The target is the non-heme iron oxygenase ferredoxin subunit from Maribrevibacterium harenarium.

Target sequence: MLIVKIYRHFGKTIKGGYLSDWIPICPLADIPLVGAKRFDHKGESYAIFRQSETALFATSGYCTHQRVHLADGEFDGDIITCPKHQGSFAVKSGCALGAPVFKDLQTFAVKLEDGMVYVKLPL

Starting minibinder: SNLDLDEIVTRDQAAEVLPRMHDWVMENISDPEVQQKMQRVLTMVLTISKMHPGGMKAREMLAHLRAAMEEEGVLNEEHMERFEEIMGEVLNQ

Predicted structure:
Amino acid sequence: MLIVKIYRHFGKTIKGGYLSDWIPICPLADIPLVGAKRFDHKGESYAIFRQSETALFATSGYCTHQRVHLADGEFDGDIITCPKHQGSFAVKSGCALGAPVFKDLQTFAVKLEDGMVYVKLPL
Amino acid sequence: SNLDLDEIVTRDQAAEVLPRMHDWVMENISDPEVQQKMQRVLTMVLTISKMHPGGMKAREMLAHLRAAMEEEGVLNEEHMERFEEIMGEVLNQ
Repeated sequence: MLIVKIYRHFGKTIKGGYLSDWIPICPLADIPLVGAKRFDHKGESYAIFRQSETALFATSGYCTHQRVHLADGEFDGDIITCPKHQGSFAVKSGCALGAPVFKDLQTFAVKLEDGMVYVKLPL
Repeated sequence: SNLDLDEIVTRDQAAEVLPRMHDWVMENISDPEVQQKMQRVLTMVLTISKMHPGGMKAREMLAHLRAAMEEEGVLNEEHMERFEEIMGEVLNQ
């Protein structure tokens, strides 16, 4: 298809309707154990949470109540608490756990290969 | 414009209704203890809403709000009226 040929000339091949791919984010060592890290991709902001040595979860970066970044919050290994309004989410599911947050976070697949963290994001 | 008590409030609509009720509570109730109790009320109703994937009737959601407010000792008919108005606004957009 002509669109596929054009994208091969300028970069990645586009396949199908929705395009997503594994995006390299950072070395695992850059993410604090029982901590979080902000990352941006194509004008959107995300958070990655390190529950254990190899357990990682990725979500949309901003609280669903107000534009406050969750990577700046308190993470206990399972639950991220927003720094400003104390809204809490389960990072594995994205589930909002109650007032003041009620809308779930979007979650994204994460993989670890050769010490590098990848997240599956829309292209 | 009037709230239809037999209308189904879906989980997506509950996720819009509850934040508006919360914002109203935080803007219009000054007592921090009452604010905190009302936050627990809205959290309880969120939990109940997630247990009903097909949604629940507006009358049932209001009944849960009332019961939770009664349990917390913060039942107030003017607050219930405002919650009904907020729900109606969301469901009628």

Every structure and binding outcome described here is predicted by computation rather than measured.

## Variant 1: A15F

What happens when the binder's Ala15, in helix 1, becomes phenylalanine?

Prediction: A15F is expected to weaken binding. Ala15 only grazes the target's Phe102 and Lys103, and the variant has no reliable bound structure. There may be too little room for a ring. The starting design remains the baseline.

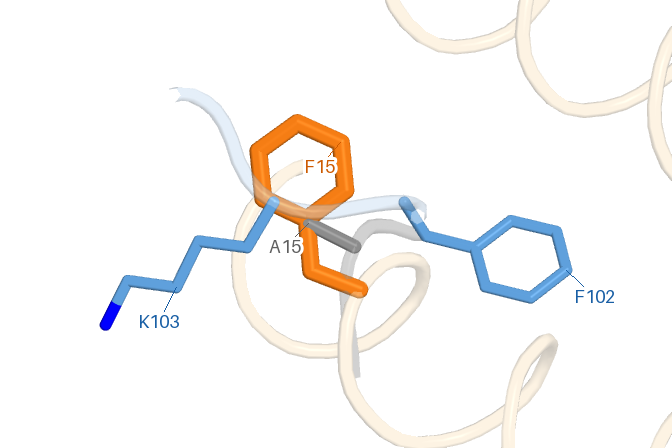
A15F beside target Phe102 and Lys103, with the old side chain in gray, the new one in orange and target residues in blue. The close-ups each come from a single predicted structure, whose polar contacts are dashed; the text follows the consensus of the predictions, so the two can differ.

## Variant 2: K50F

Can phenylalanine replace Lys50 in the binder's helix 2?

Prediction: K50F is predicted to be very damaging. Lys50 rests against target Cys95, hydrogen-bonds to the Ala96 backbone and forms a salt bridge with Asp104. The variant cannot be placed with confidence, suggesting that a wholly nonpolar side chain suits this spot poorly.

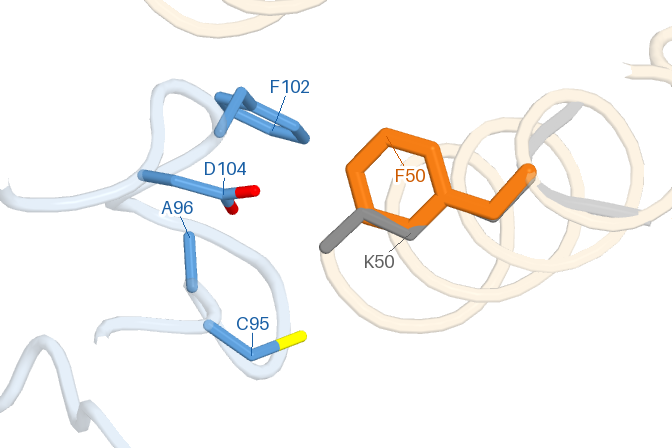
K50F laid onto the baseline's pose, with target Cys95, Ala96, Phe102 and Asp104.

## Variant 3: T43M and L46Y

How does the binder fare with two larger side chains in helix 2?

Prediction: With T43M and L46Y, it is predicted to bind far more weakly. In the baseline, Thr43 touches target Gly98 and hydrogen-bonds to the Ala99 backbone, while Leu46 meets target Phe102. No dependable pose remains. Crowding or loss of the hydrogen bond could be responsible, but neither swap is tested alone.

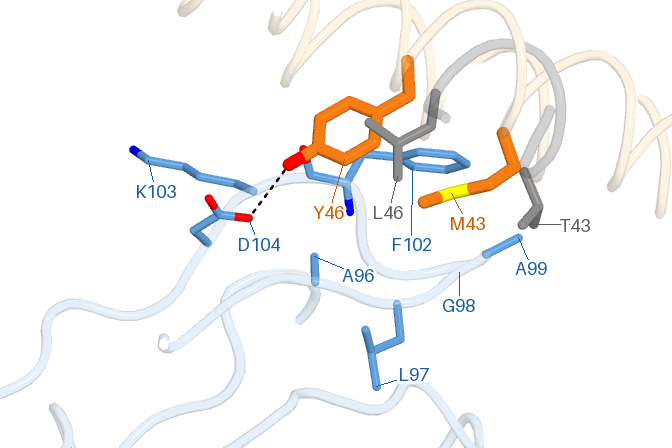
T43M and L46Y near target Gly98, Ala99 and Phe102.

## Variant 4: E16D

What does shortening the binder's Glu16 to aspartate do?

Prediction: E16D is predicted to strengthen binding. Glu16, in helix 1, has no stable contact with the target, whereas Asp16 forms a salt bridge with target Lys103. That pairing of opposite charges probably explains the gain, and E16D joins the baseline.

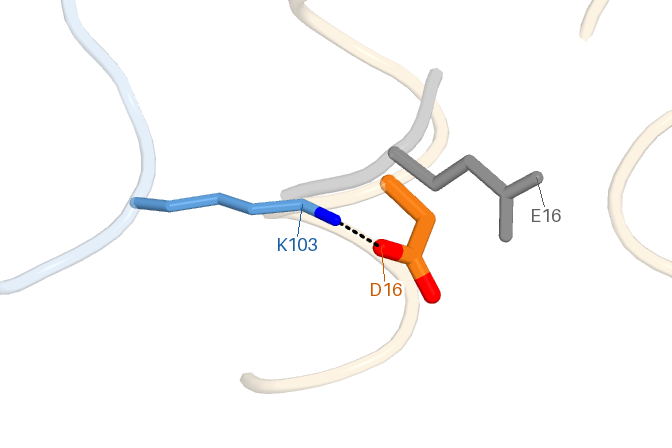
E16D and target Lys103.

## Variant 5: K50A

What if the binder's Lys50 is trimmed to alanine?

Prediction: Much weaker binding is expected from K50A. A methyl group cannot reproduce lysine's polar contacts with target Ala96 and Asp104, and the binder's placement becomes uncertain. Both a small and a large nonpolar residue fare badly here, which points to a preference for polarity.

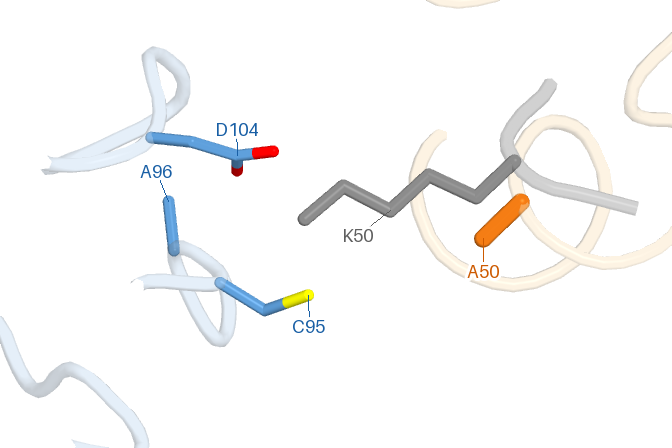
K50A with target Cys95, Ala96 and Asp104.

## Variant 6: H22Y

Does it matter which ring the binder carries at position 22 in helix 1?

Prediction: H22Y is predicted to be tolerated, leaving binding about the same. His22 lies against target Pro100 and Phe102. Tyrosine keeps those contacts and also reaches Ala99, to no evident benefit. The baseline keeps histidine.

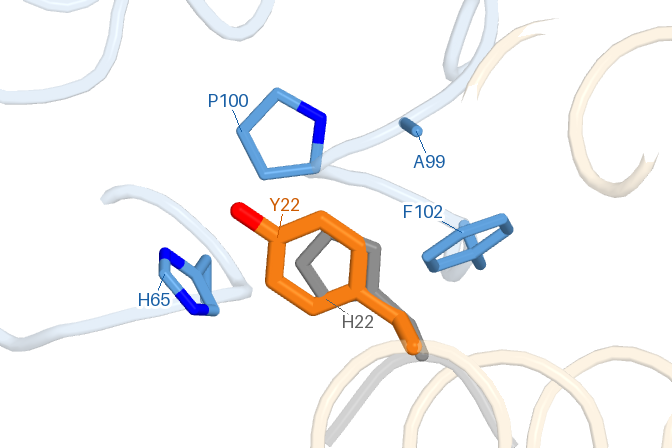
H22Y among target His65, Ala99, Pro100 and Phe102.

## Variant 7: P19L and T43F

What comes of pairing a new leucine in helix 1 with a new phenylalanine in helix 2?

Prediction: Together, P19L and T43F are predicted to weaken binding greatly. The binder's Pro19 contacts target Phe102, and its Thr43 engages target Gly98 and Ala99, but the variant finds no convincing pose. A bulky ring with no hydroxyl may fit badly against that backbone, although the effects of the swaps cannot be separated.

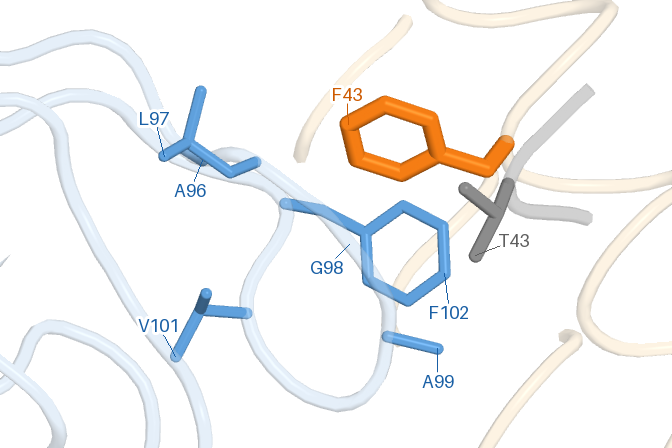
T43F beside the target stretch around Gly98 and Ala99.

## Variant 8: P19E

How does glutamate do in place of the binder's Pro19?

Prediction: P19E is predicted to be advantageous. Glu19 keeps the contact with target Phe102 and adds a salt bridge to Lys103, while the binder's Ala15 now settles against Phe102. The gain may come from reaching Lys103, or from removing a proline, which tends to distort helices. P19E is carried forward with E16D.

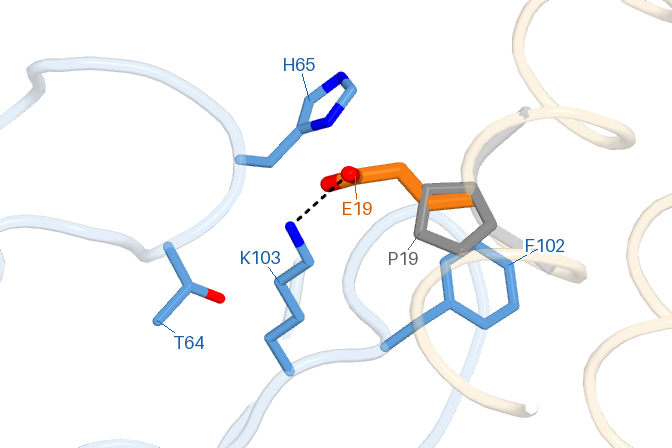
P19E with target Thr64, His65, Phe102 and Lys103.

## Variant 9: L18Q

Can glutamine stand in for Leu18 in the binder's helix 1?

Prediction: The L18Q variant is predicted to bind more weakly. Both side chains touch target Phe102, so the contacts alone do not explain the loss. A polar amide is probably a poorer partner for the ring than leucine's hydrocarbon.

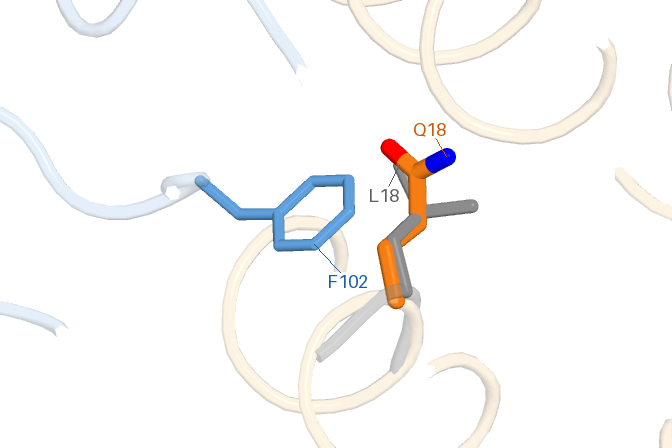
L18Q and target Phe102.

## Variant 10: L46Q

What does the same swap do at the binder's Leu46, in helix 2?

Prediction: L46Q is expected to be damaging. Gln46 still lies against target Phe102 and adds a hydrogen bond to its backbone. The binder's Glu19 and Asp23 gain contacts with target His65, while its Lys50 loses touch with target Cys95. The additions apparently do not repay the loss of a hydrophobic side chain.

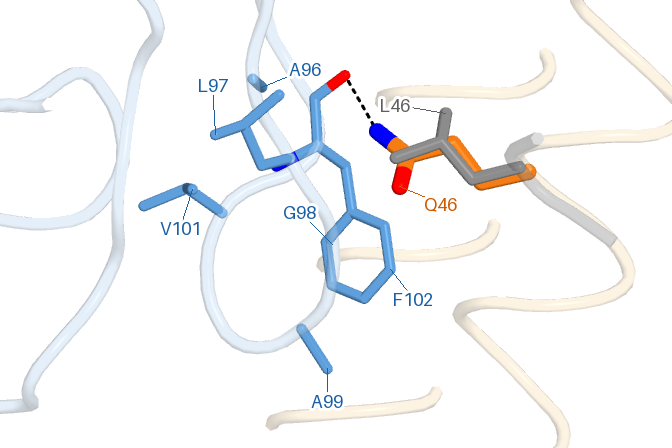
L46Q near target Ala96 to Ala99, Val101 and Phe102.

## Variant 11: Q39V

What if Gln39, in the binder's helix 2, becomes valine?

Prediction: Q39V is predicted to weaken binding. Glutamine sits against target Ala99, which the shorter valine hardly reaches. The binder's Lys50 also loses its hydrogen bond to the backbone of target Ala96. Side-chain length seems useful at position 39.

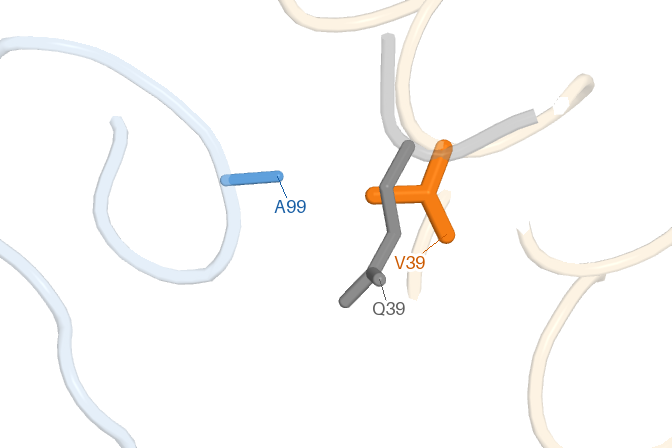
Q39V and target Ala99.

## Variant 12: A15N and E19S

How does helix 1 respond to two small, neutral polar residues?

Prediction: Binding is expected to weaken with A15N and E19S. Asn15 touches target Phe102 and Lys103, as alanine does. Ser19 stays on Phe102 but lacks the salt bridge to Lys103, although the binder's Asp16 now packs against that lysine. Serine's short reach may be the cost, but asparagine could also contribute.

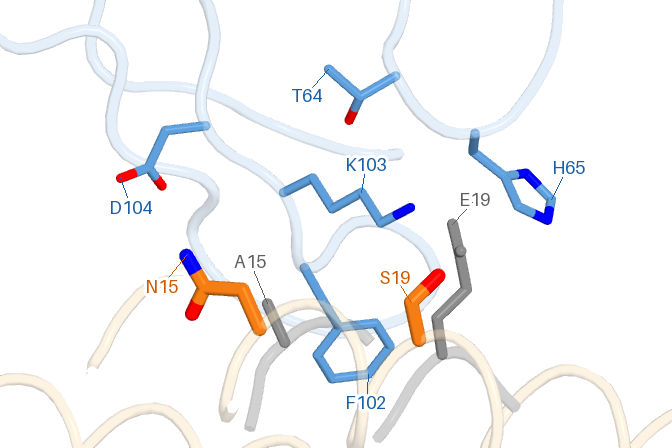
A15N and E19S with target Thr64, His65 and Phe102 to Asp104.

## Variant 13: L18E

What does a negative charge do at the binder's position 18?

Prediction: L18E is predicted to be severely damaging. Leu18 rests on target Phe102, and with glutamate no trustworthy pose emerges. Burying a charge beside the ring is likely to cost more than burying an amide, which fits the smaller loss with L18Q.

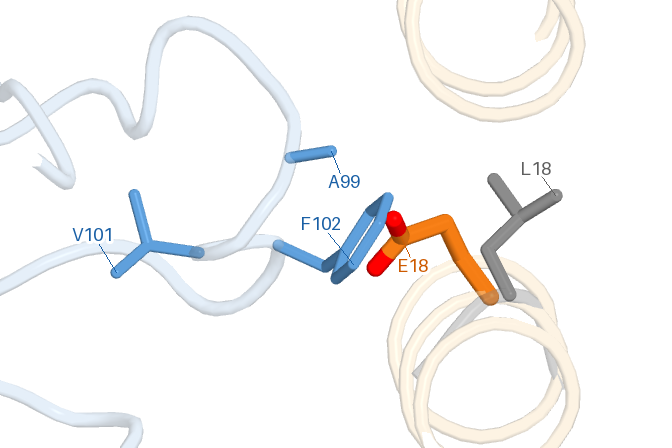
L18E laid onto the baseline's pose, with target Ala99, Val101 and Phe102.

## Variant 14: E19D

Does the length of the acid at the binder's position 19 matter?

Prediction: E19D leaves predicted binding essentially unchanged. Asp19 retains the contact with target Phe102 and the salt bridge to Lys103. It also packs against that lysine, while the binder's Ala15 loses its packing on Phe102. These shifts may cancel, and Glu19 stays.

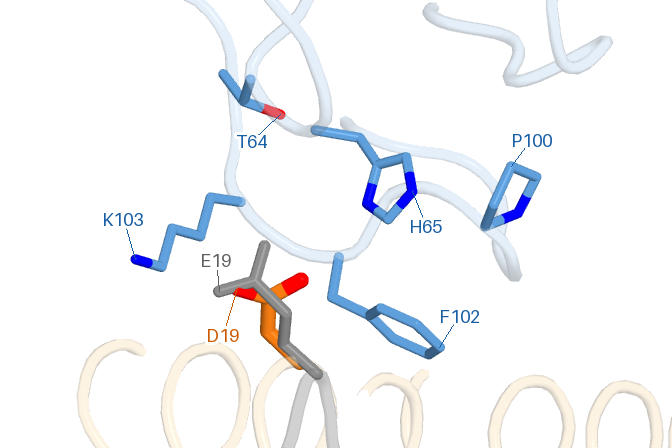
E19D near target His65, Pro100, Phe102 and Lys103.

## Variant 15: L46I

What happens when the binder's Leu46 is swapped for its isomer?

Prediction: With L46I, the design is predicted to bind more weakly. Ile46 still meets target Phe102, and the binder's Glu19 gains a contact with target His65, so the contacts offer no clear cause. Branching closer to the backbone may suit the ring or the helix less well.

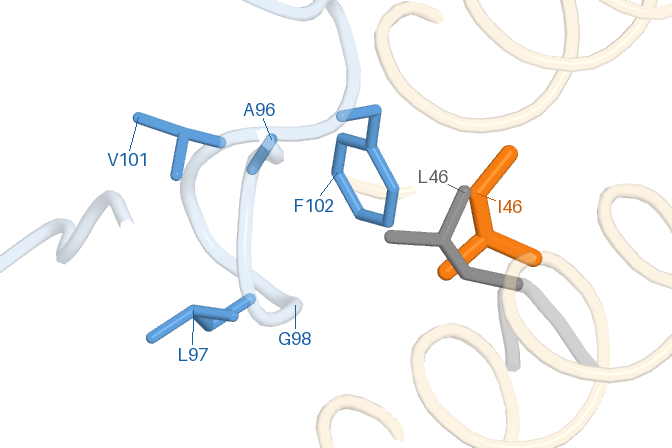
L46I with target Ala96 to Gly98, Val101 and Phe102.

## Variant 16: E19M

How does uncharged methionine compare with the binder's Glu19?

Prediction: E19M is expected to be tolerated, with no real change. Met19 gives up the salt bridge but lies against target Phe102 and Lys103, and the binder's Asp23 gains a hydrogen bond to target His65. These contacts may compensate, so charge appears optional here. The baseline retains Glu19.

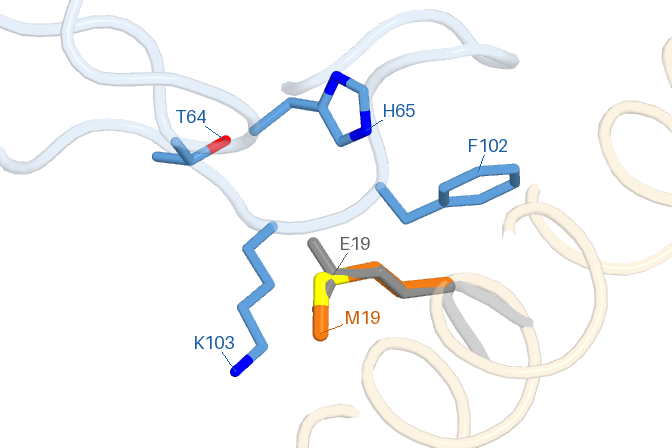
E19M beside target Thr64, His65, Phe102 and Lys103.

## Variant 17: D16E and K50H

What follows from restoring the binder's Glu16 while replacing its Lys50 with histidine?

Prediction: The variant with D16E and K50H is predicted to bind more tightly. Glu16 keeps aspartate's salt bridge to target Lys103 and also packs against it. His50 only brushes target Cys95, Ala96 and Asp104, and the binder's Arg11 now forms a salt bridge with Asp104. Lysine's contacts thus seem replaceable, perhaps because Asp104 finds another partner. Neither swap can be credited alone, and both are kept.

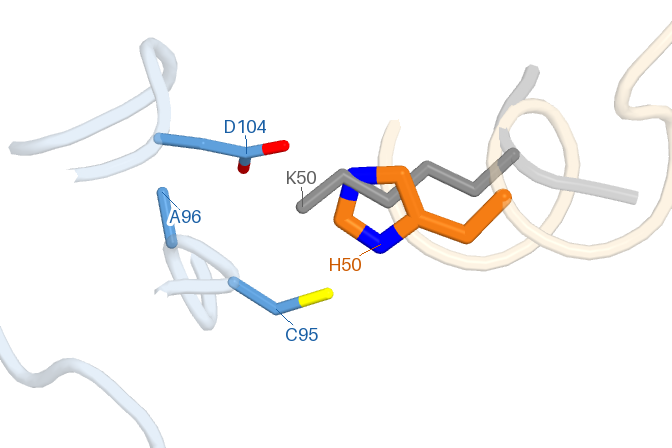
K50H with target Cys95, Ala96 and Asp104.

## The final design

Variant 17 is the best overall and is predicted to bind far more tightly than the starting design. Because position 16 returns to glutamate, its net swaps are P19E and K50H.

Final sequence: SNLDLDEIVTRDQAAEVLERMHDWVMENISDPEVQQKMQRVLTMVLTISHMHPGGMKAREMLAHLRAAMEEEGVLNEEHMERFEEIMGEVLNQ

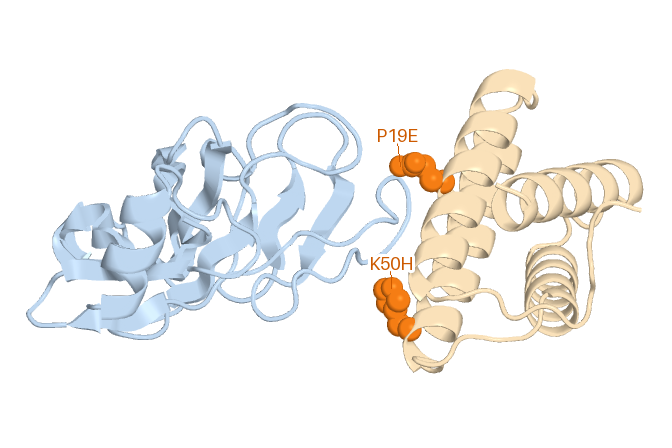
The final complex, with the target in pale blue, the binder in pale orange and the side chains from P19E and K50H as orange spheres.

## What this target wants

The predictions favor a mostly hydrophobic cradle for target Phe102, built from the binder's Ala15, Leu18, His22, Leu42 and Leu46. Leucine is the preferred residue among those tried at 18 and 46, while either histidine or tyrosine serves at 22. Alongside, they favor keeping the binder's Gln39 and Thr43, which reach target Ala99 through packing and a backbone hydrogen bond, respectively.

Around this core, the favored design pairs opposite charges: binder Glu16 and Glu19 with target Lys103, and binder Arg11 with target Asp104. Position 19 also accepts aspartate or methionine, both of which reach Phe102 and Lys103. Position 50 appears to need a polar residue, either lysine or, as tested with Glu16, histidine.

The predictions argue against polar residues at 18 and 46, especially an acid at 18, and against alanine or phenylalanine at 50. They also disfavor phenylalanine at 15, valine at 39 and isoleucine at 46. Bulky replacements for Thr43 look risky, though that evidence comes only from paired swaps.